# Nanobody design against a bacterial thioredoxin-like fold domain-containing protein

Target sequence: MKIQIVSPEKDAVFQTVLRSVLLAIHELQIDATVDEITKLEEVTGFPVTTYPAVYIDSKLQCEGHSLTLTDAKHFIRKALQMKNGDQNE

Starting nanobody, numbered sequentially like the target: QVKLQESGGGLVQPGGSLRLSCASSVPISSFALMGWYRQAPGKQRELVAGILGSGSPYYADSVKGRFTISRDDAKNTVFLQMNSLTTEDTAVYYCNAIGARGDLGPDYWGQGTQVTVSS

Modelled complex:
Amino acid sequence: MKIQIVSPEKDAVFQTVLRSVLLAIHELQIDATVDEITKLEEVTGFPVTTYPAVYIDSKLQCEGHSLTLTDAKHFIRKALQMKNGDQNE
Amino acid sequence: QVKLQESGGGLVQPGGSLRLSCASSVPISSFALMGWYRQAPGKQRELVAGILGSGSPYYADSVKGRFTISRDDAKNTVFLQMNSLTTEDTAVYYCNAIGARGDLGPDYWGQGTQVTVSS
């Protein structure tokens, strides 16, 4: 699983999102990489206009606000179901 | 009471190395996430490197390939090896630990250790 956090600034909201994602990975006991995308030339390659944006396996999950641990776990669980080929929730 | 004690900060020339240590008063296996934040004057505190309870590391892009986080469970200590230091790495470095129930438990912080990279 690949998780990308896209933001042109590493502000307090970015740090909160990063923390929530890392803790969610721990609590769900999954193997995932977390990449910060903060360089302008990389950020402009993403279609989002509000930040921070969270992508899981190249699919946008949310943008433009902070992320709680509960929300991070929700998005990761949803992405795990999609990877297993189970389209029913 | 959980206590975190940092050591290993100081003054170093550009291109130099330092090793930070964070000793915990309790087993570090009890933490979901331990790591190092830094705060330079006029900047926000940022996560530099973290190590999950599983042993998986995280690095900020600005330090990848230069910094290495590690843990020694027998010594209840987390280390940050900092190589190829530049003036941009000058900051107060804080050890942080988050309990096994991250959002339900308290954060623990060390007092901070100054790292100064100057010629």
């Amino acid at each position: 699983m690949k998780i990308q956090i896209v933001s042109p600034e590493k502000d307090a909201v970015f740090q909160t999102v990063l923390r929530s994602v890392l803790l969610a990975i721990h609590e769900l006991q999954i193997d995932a990489t977390v990449d910060e995308i903060t360089k302008l030339e990389e950020v402009t390659g993403f279609p989002v206009t509000t930040y921070p944006a969270v992508y899981i396996d190249s699919k946008l999950q949310c943008e433009g606000h902070s992320l709680t641990l509960t929300d991070a776990k929700h998005f990761i669980r949803k992405a795990l179901q999609m990877k297993n080929g189970d389209q029913n929730e | 009471q959980v206590k975190l004690q940092e050591s290993g900060g100081g003054l170093v020339q550009p291109g130099g190395s330092l090793r930070l240590s964070c000793a915990s008063s309790v087993p570090i296996s009890s933490f979901a996430l331990m790591g190092w934040y830094r705060q330079a004057p006029g900047k926000q505190r940022e996560l530099v490197a973290g190590i999950l309870g599983s042993g998986s590391p995280y690095y900020a892009d600005s330090v990848k390939g230069r910094f290495t986080i590690s843990r020694d469970d027998a010594k209840n200590t987390v280390f940050l090896q900092m190589n190829s230091l530049t003036t941009e790495d000058t900051a107060v470095y804080y050890c942080n630990a988050i309990g096994a129930r991250g959002d339900l438990g308290p954060d623990y912080w060390g007092q901070g250790t100054q790292v100064t990279v100057s010629s």

All structures here are computed, and the effect of each swap is inferred from those predictions rather than measured.

Trial 1. With L52->F and Y58->V in CDR2, the modelled interaction gets much weaker. In the parent, L52 rests against target L22, while Y58 covers target L18, L22 and V34 and hydrogen-bonds to E36. The variant cannot be placed reliably. Crowding by phenylalanine or loss of the tyrosine ring could be responsible.

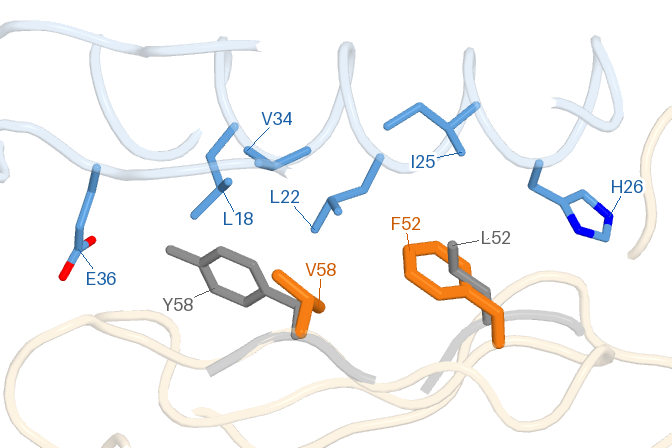
Y58->V and L52->F laid onto the parent's pose near target L18, L22, V34 and E36, with old side chains gray, new ones orange and target residues blue. Only one of the repeated predictions is pictured each time, with dashes for its possible hydrogen bonds; a bond that most other predictions lack is treated as absent in the text.

Trial 2. Y58->F alone weakens the modelled interaction. Phenylalanine keeps the ring but lacks the hydroxyl that reaches target E36. The variant's pose is uncertain, but the result suggests that this site wants a polar anchor as well as hydrophobic cover.

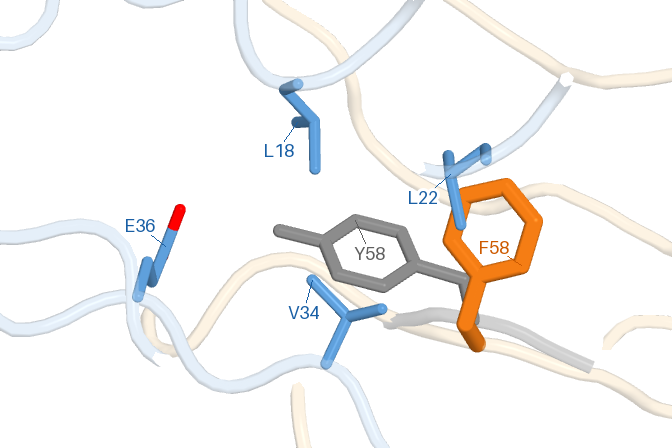
Y58->F laid onto the parent's pose beside target L18, L22, V34 and E36.

Trial 3. L52->G in CDR2 and D103->N in CDR3 make the modelled interaction weaker, with no dependable pose. Glycine removes the side chain touching target L22. D103 lies against target L69 and near the like-charged E27, so asparagine might ease a repulsion, but any such benefit is hidden in the pair.

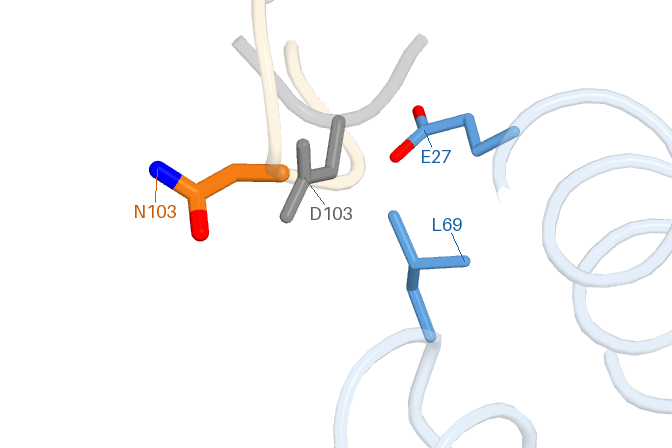
D103->N with target E27 and L69.

Trial 4. Combining L33->Y in CDR1 with L52->F leaves the modelled interaction far weaker. Both parent leucines meet L22 on a target helix. Aromatic rings may be too bulky around that residue, though the model settles on no arrangement that could confirm this.

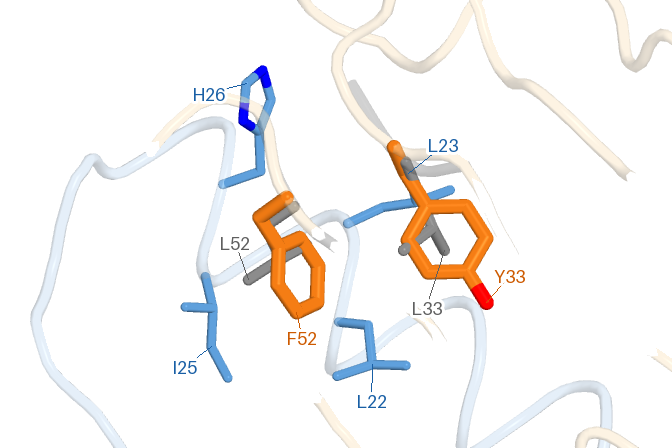
L52->F and L33->Y laid onto the parent's pose near target L22, L23, I25 and H26.

Trial 5. After G53->P in CDR2 and D107->E in CDR3, the modelled interaction weakens sharply and the placement becomes unreliable. Parent G53 only grazes target H26, and D107 forms a salt bridge with target R19. Proline could distort the loop, or the longer glutamate could misalign the charge pair.

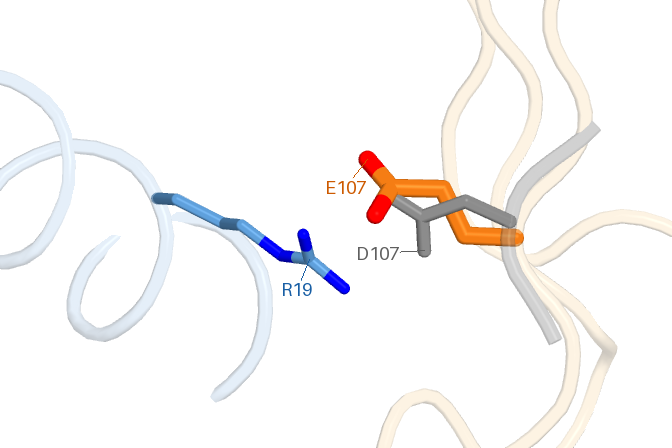
D107->E laid onto the parent's pose beside target R19.

Trial 6. L52->T gives a weaker modelled interaction. No trustworthy pose emerges, but threonine is shorter and more polar than leucine and probably covers target L22 less well. As a single swap, it shows that position 52 matters in its own right.

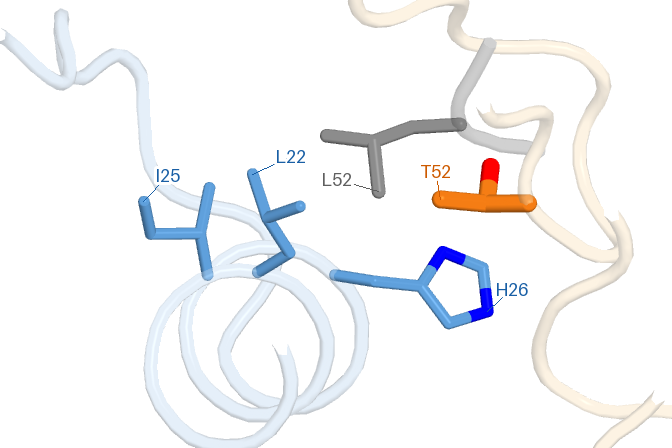
L52->T with target L22, I25 and H26.

Trial 7. The modelled interaction is much weaker with A32->P, G53->R and I98->T, one swap in each CDR. In the parent, binder A32 touches target H26, G53 skims it, and I98 lies against target R19 and L23. Stiffening CDR1, enlarging position 53 and making position 98 polar are all plausible costs, and the unresolved pose cannot separate them.

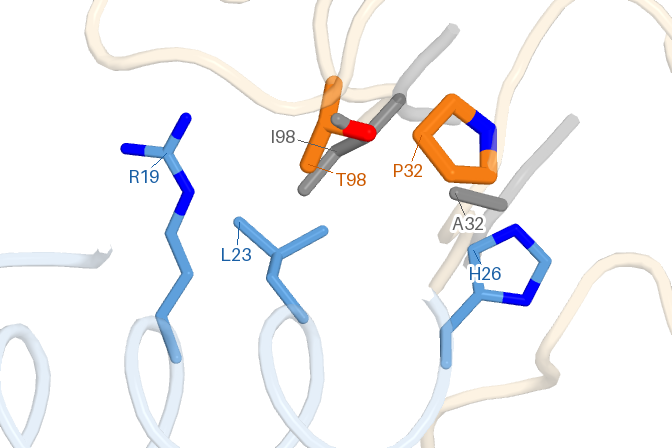
I98->T and A32->P with target R19, L23 and H26.

Trial 8. G53->L, together with A100->V and G102->D in CDR3, greatly weakens the modelled interaction. The small parent residues make only glancing contact, G53 and A100 with target H26, and G102 with target L23 and E27. The variant has no reliable placement. Larger side chains may not fit, and the aspartate could repel E27.

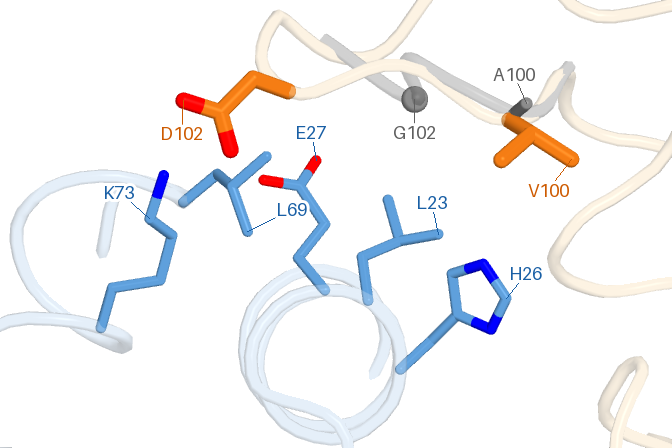
G102->D and A100->V laid onto the parent's pose near target L23, H26, E27, L69 and K73.

Trial 9. L104->D in CDR3 makes the modelled interaction stronger. Neither residue stays in touch with the target, so the contacts do not explain the gain. The variant becomes the parent.

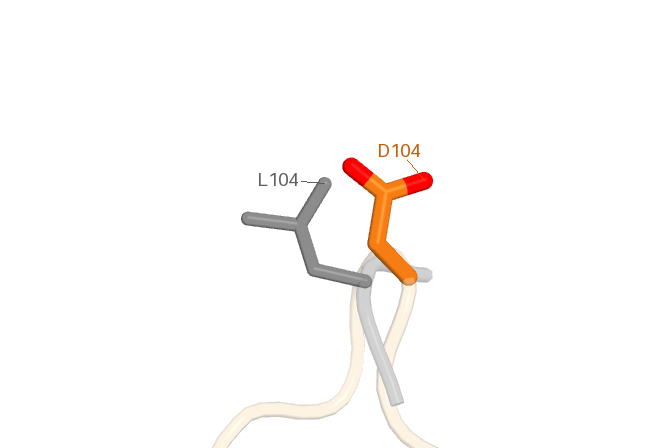
L104->D, with no target residue close enough to draw.

Trial 10. Y58->W strengthens the modelled interaction. Tryptophan still covers target L18, L22 and V34, and it lies against E36. The hydrogen bond moves from E36 to the backbone of V34, on a target strand. A broad ring with a hydrogen-bond donor seems to suit this junction of helix and strand. Elsewhere, binder K64 loses its salt bridge to target D35, D103 loses a backbone hydrogen bond with target E27, and D61 no longer sits near the like-charged target E42. W58 is carried forward.

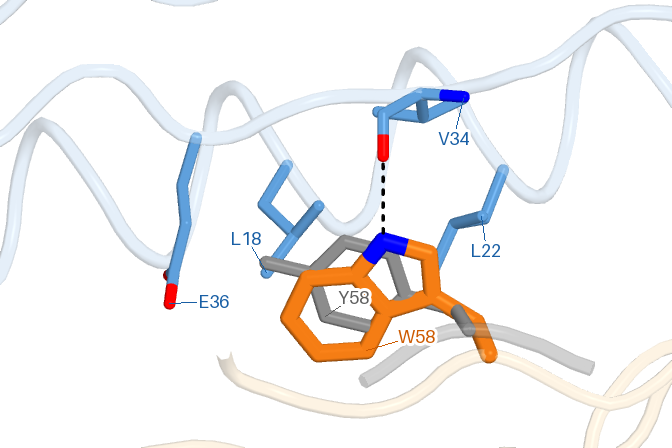
Y58->W with target L18, L22, V34 and E36.

Trial 11. With S56->R in CDR2 and G99->D in CDR3, the modelled interaction gets stronger. Serine makes no lasting target contact, whereas the long arginine hydrogen-bonds to the backbone of target A32. Position 99 stays clear of the target before and after. Binder L52 gains contact with target H26 as binder A32 loses it, and D103 gains a hydrogen bond to the backbone of target L69. Arginine is the more visible contributor, though this trial does not isolate it. Both swaps join the parent.

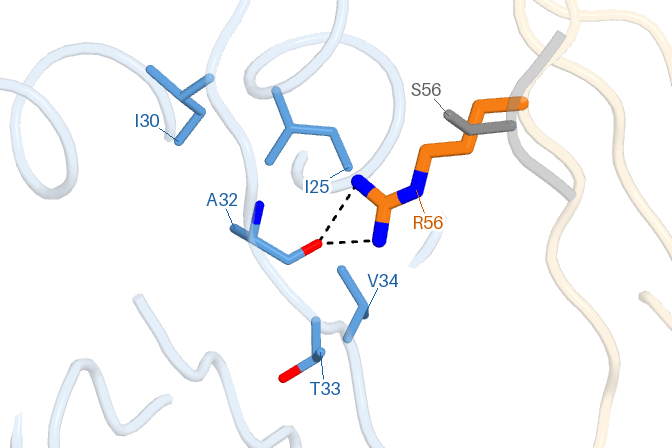
S56->R with target I25, I30, A32, T33 and V34.

Trial 12. R56->G leaves the modelled interaction much weaker. The hydrogen bond to target A32 disappears, and a new backbone hydrogen bond from binder S54 to target H26 does not compensate. D99 is still present, so arginine itself matters in this parent, probably through its reach to the strand.

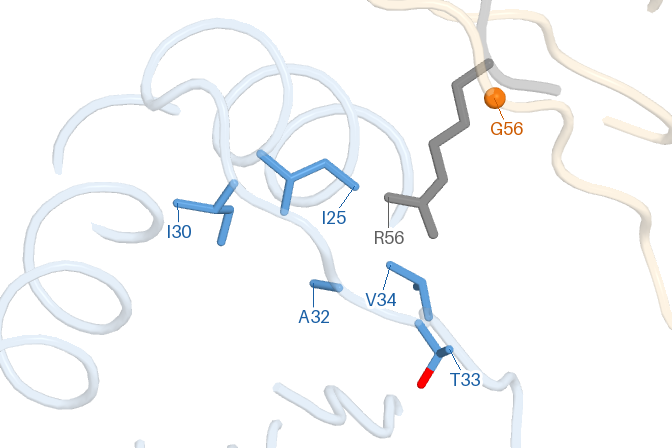
R56->G with target I25, I30, A32, T33 and V34.

Trial 13. W58->P causes a large weakening of the modelled interaction and leaves the pose undetermined. Proline offers neither the broad surface that covers target L18, L22 and E36 nor a donor for the V34 backbone. It may also bend the binder's own backbone.

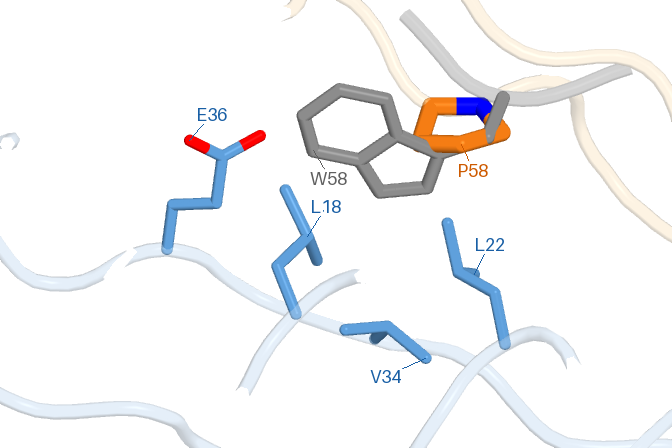
W58->P with target L18, L22, V34 and E36.

Trial 14. The modelled interaction weakens with R56->I. Isoleucine cannot replace the hydrogen bond to target A32 and finds no stable contact, while binder L52 loses touch with target I25. Taken with serine and glycine, this suggests that position 56 needs a long polar side chain rather than bulk alone.

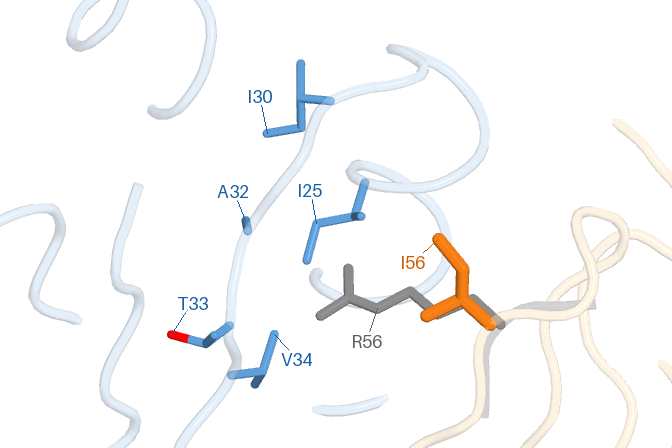
R56->I with target I25, I30, A32, T33 and V34.

Trial 15. L52->S and G53->Y, with G105->Y in CDR3, make the modelled interaction far weaker. Serine keeps leucine's contact with target H26 but gives up L22 and I25. Y53 presses against H26, which glycine only brushes. Y105 touches target L23 and L69 and hydrogen-bonds to E27 and, through its backbone, to R19, whereas G105 has no regular contact. Binder R56 gains a salt bridge to target D31, but D61 stops resting on target E36 and D103 loses its bond to the L69 backbone. The new contacts apparently cannot offset the losses, and uncovering L22 would fit the threonine result at position 52.

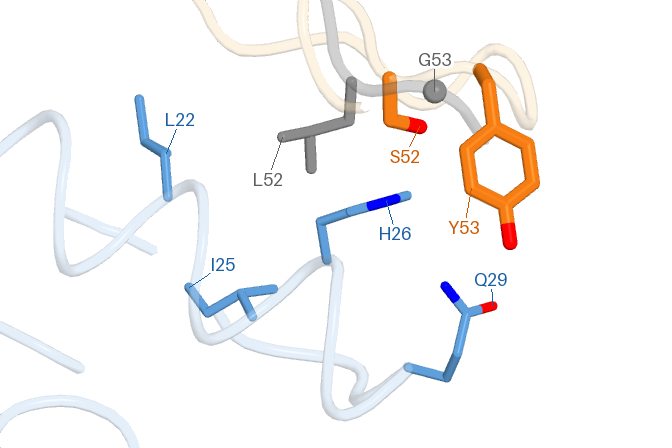
L52->S and G53->Y with target L22, I25, H26 and Q29.

Trial 16. G53->A, I98->Q and D103->L weaken the modelled interaction greatly. Alanine, like glycine, hardly meets target H26. Glutamine keeps isoleucine's contact with target L23 but not R19. D103 touches target L69 and hydrogen-bonds to L69 and T70, while leucine lies against R19 and S20 instead. Binder L52 also loses target L22. CDR3 seems to shift without its polar anchor, although no single swap can be blamed.

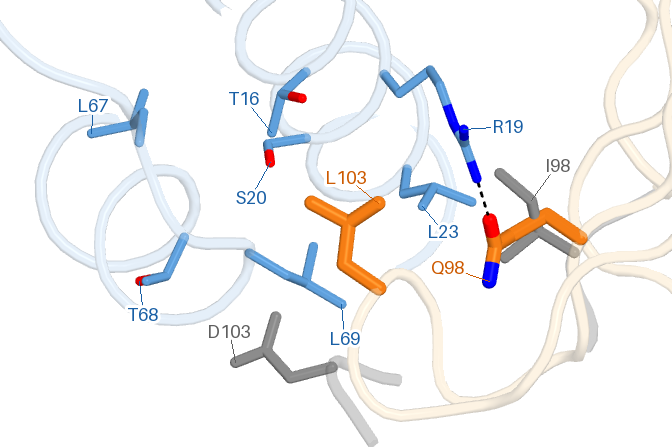
D103->L and I98->Q with target R19, S20, L23 and L69.

Trial 17. I98->V, A100->N and G105->P, all in CDR3, yield a stronger modelled interaction. Valine preserves the contacts with target R19 and L23. Asparagine hydrogen-bonds to target H26, where alanine only grazes E27. Unlike glycine, P105 rests on target L69 and makes a backbone hydrogen bond to R19, and it may stiffen the loop. Binder A32 regains target H26, and D103 trades its bond to the L69 backbone for a salt bridge with target K73. The swaps share the credit and are all kept.

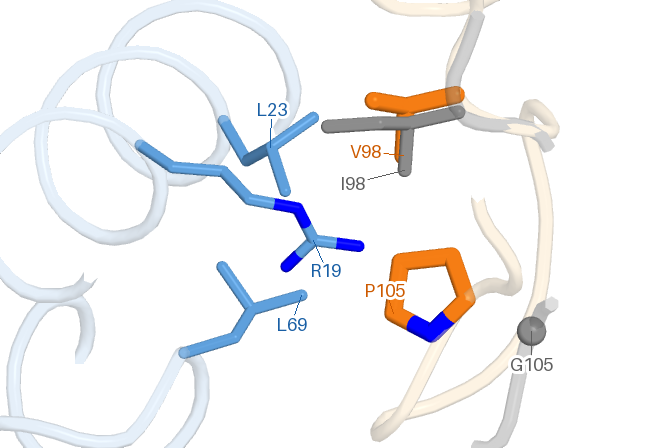
I98->V and G105->P with target R19, L23 and L69.

The best design overall carries S56->R, Y58->W, I98->V, G99->D, A100->N, L104->D and G105->P. Its modelled interaction is far stronger than that of the starting design, and its interface is predicted with confidence.

Final sequence: QVKLQESGGGLVQPGGSLRLSCASSVPISSFALMGWYRQAPGKQRELVAGILGSGRPWYADSVKGRFTISRDDAKNTVFLQMNSLTTEDTAVYYCNAVDNRGDDPPDYWGQGTQVTVSS

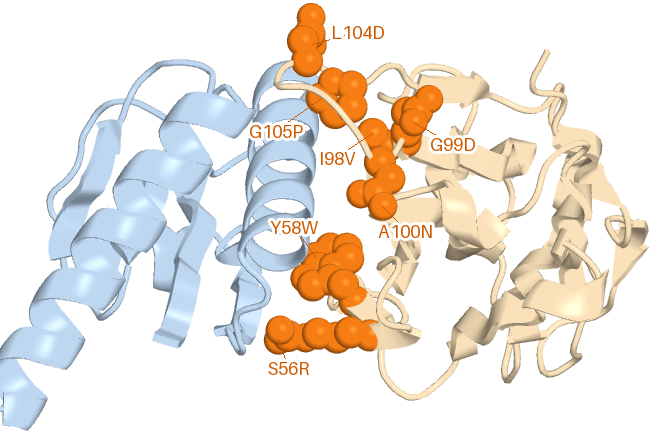
The final complex, with the target pale blue, the binder pale orange and side chains that differ from the start as orange spheres.

The predictions favor hydrophobic cover for the target helix bearing L18, L22 and L23, supplied by binder L33, L47, L52, W58 and V98. Single swaps give the firmest guidance: leucine at 52, a large aromatic donor at 58 with tryptophan preferred, and arginine at 56, which ends up bonding to the backbone of target I30 and A32 and pairing with D31. Aspartate is also favored at 104, for no visible reason.

Polar contacts surround this core. Binder D107 pairs with target R19, D103 with K73 and framework E46 with K10, while N100 bonds to H26 and P105 meets R19 and L69. None of these is tested alone.

The predictions argue against threonine at 52, glycine or isoleucine at 56, and phenylalanine or proline at 58. With less certainty, since these swaps appear only in combinations, they also discourage other replacements of L52, anything larger than glycine at 53, polar residues at 98 and removal of the charge at 103.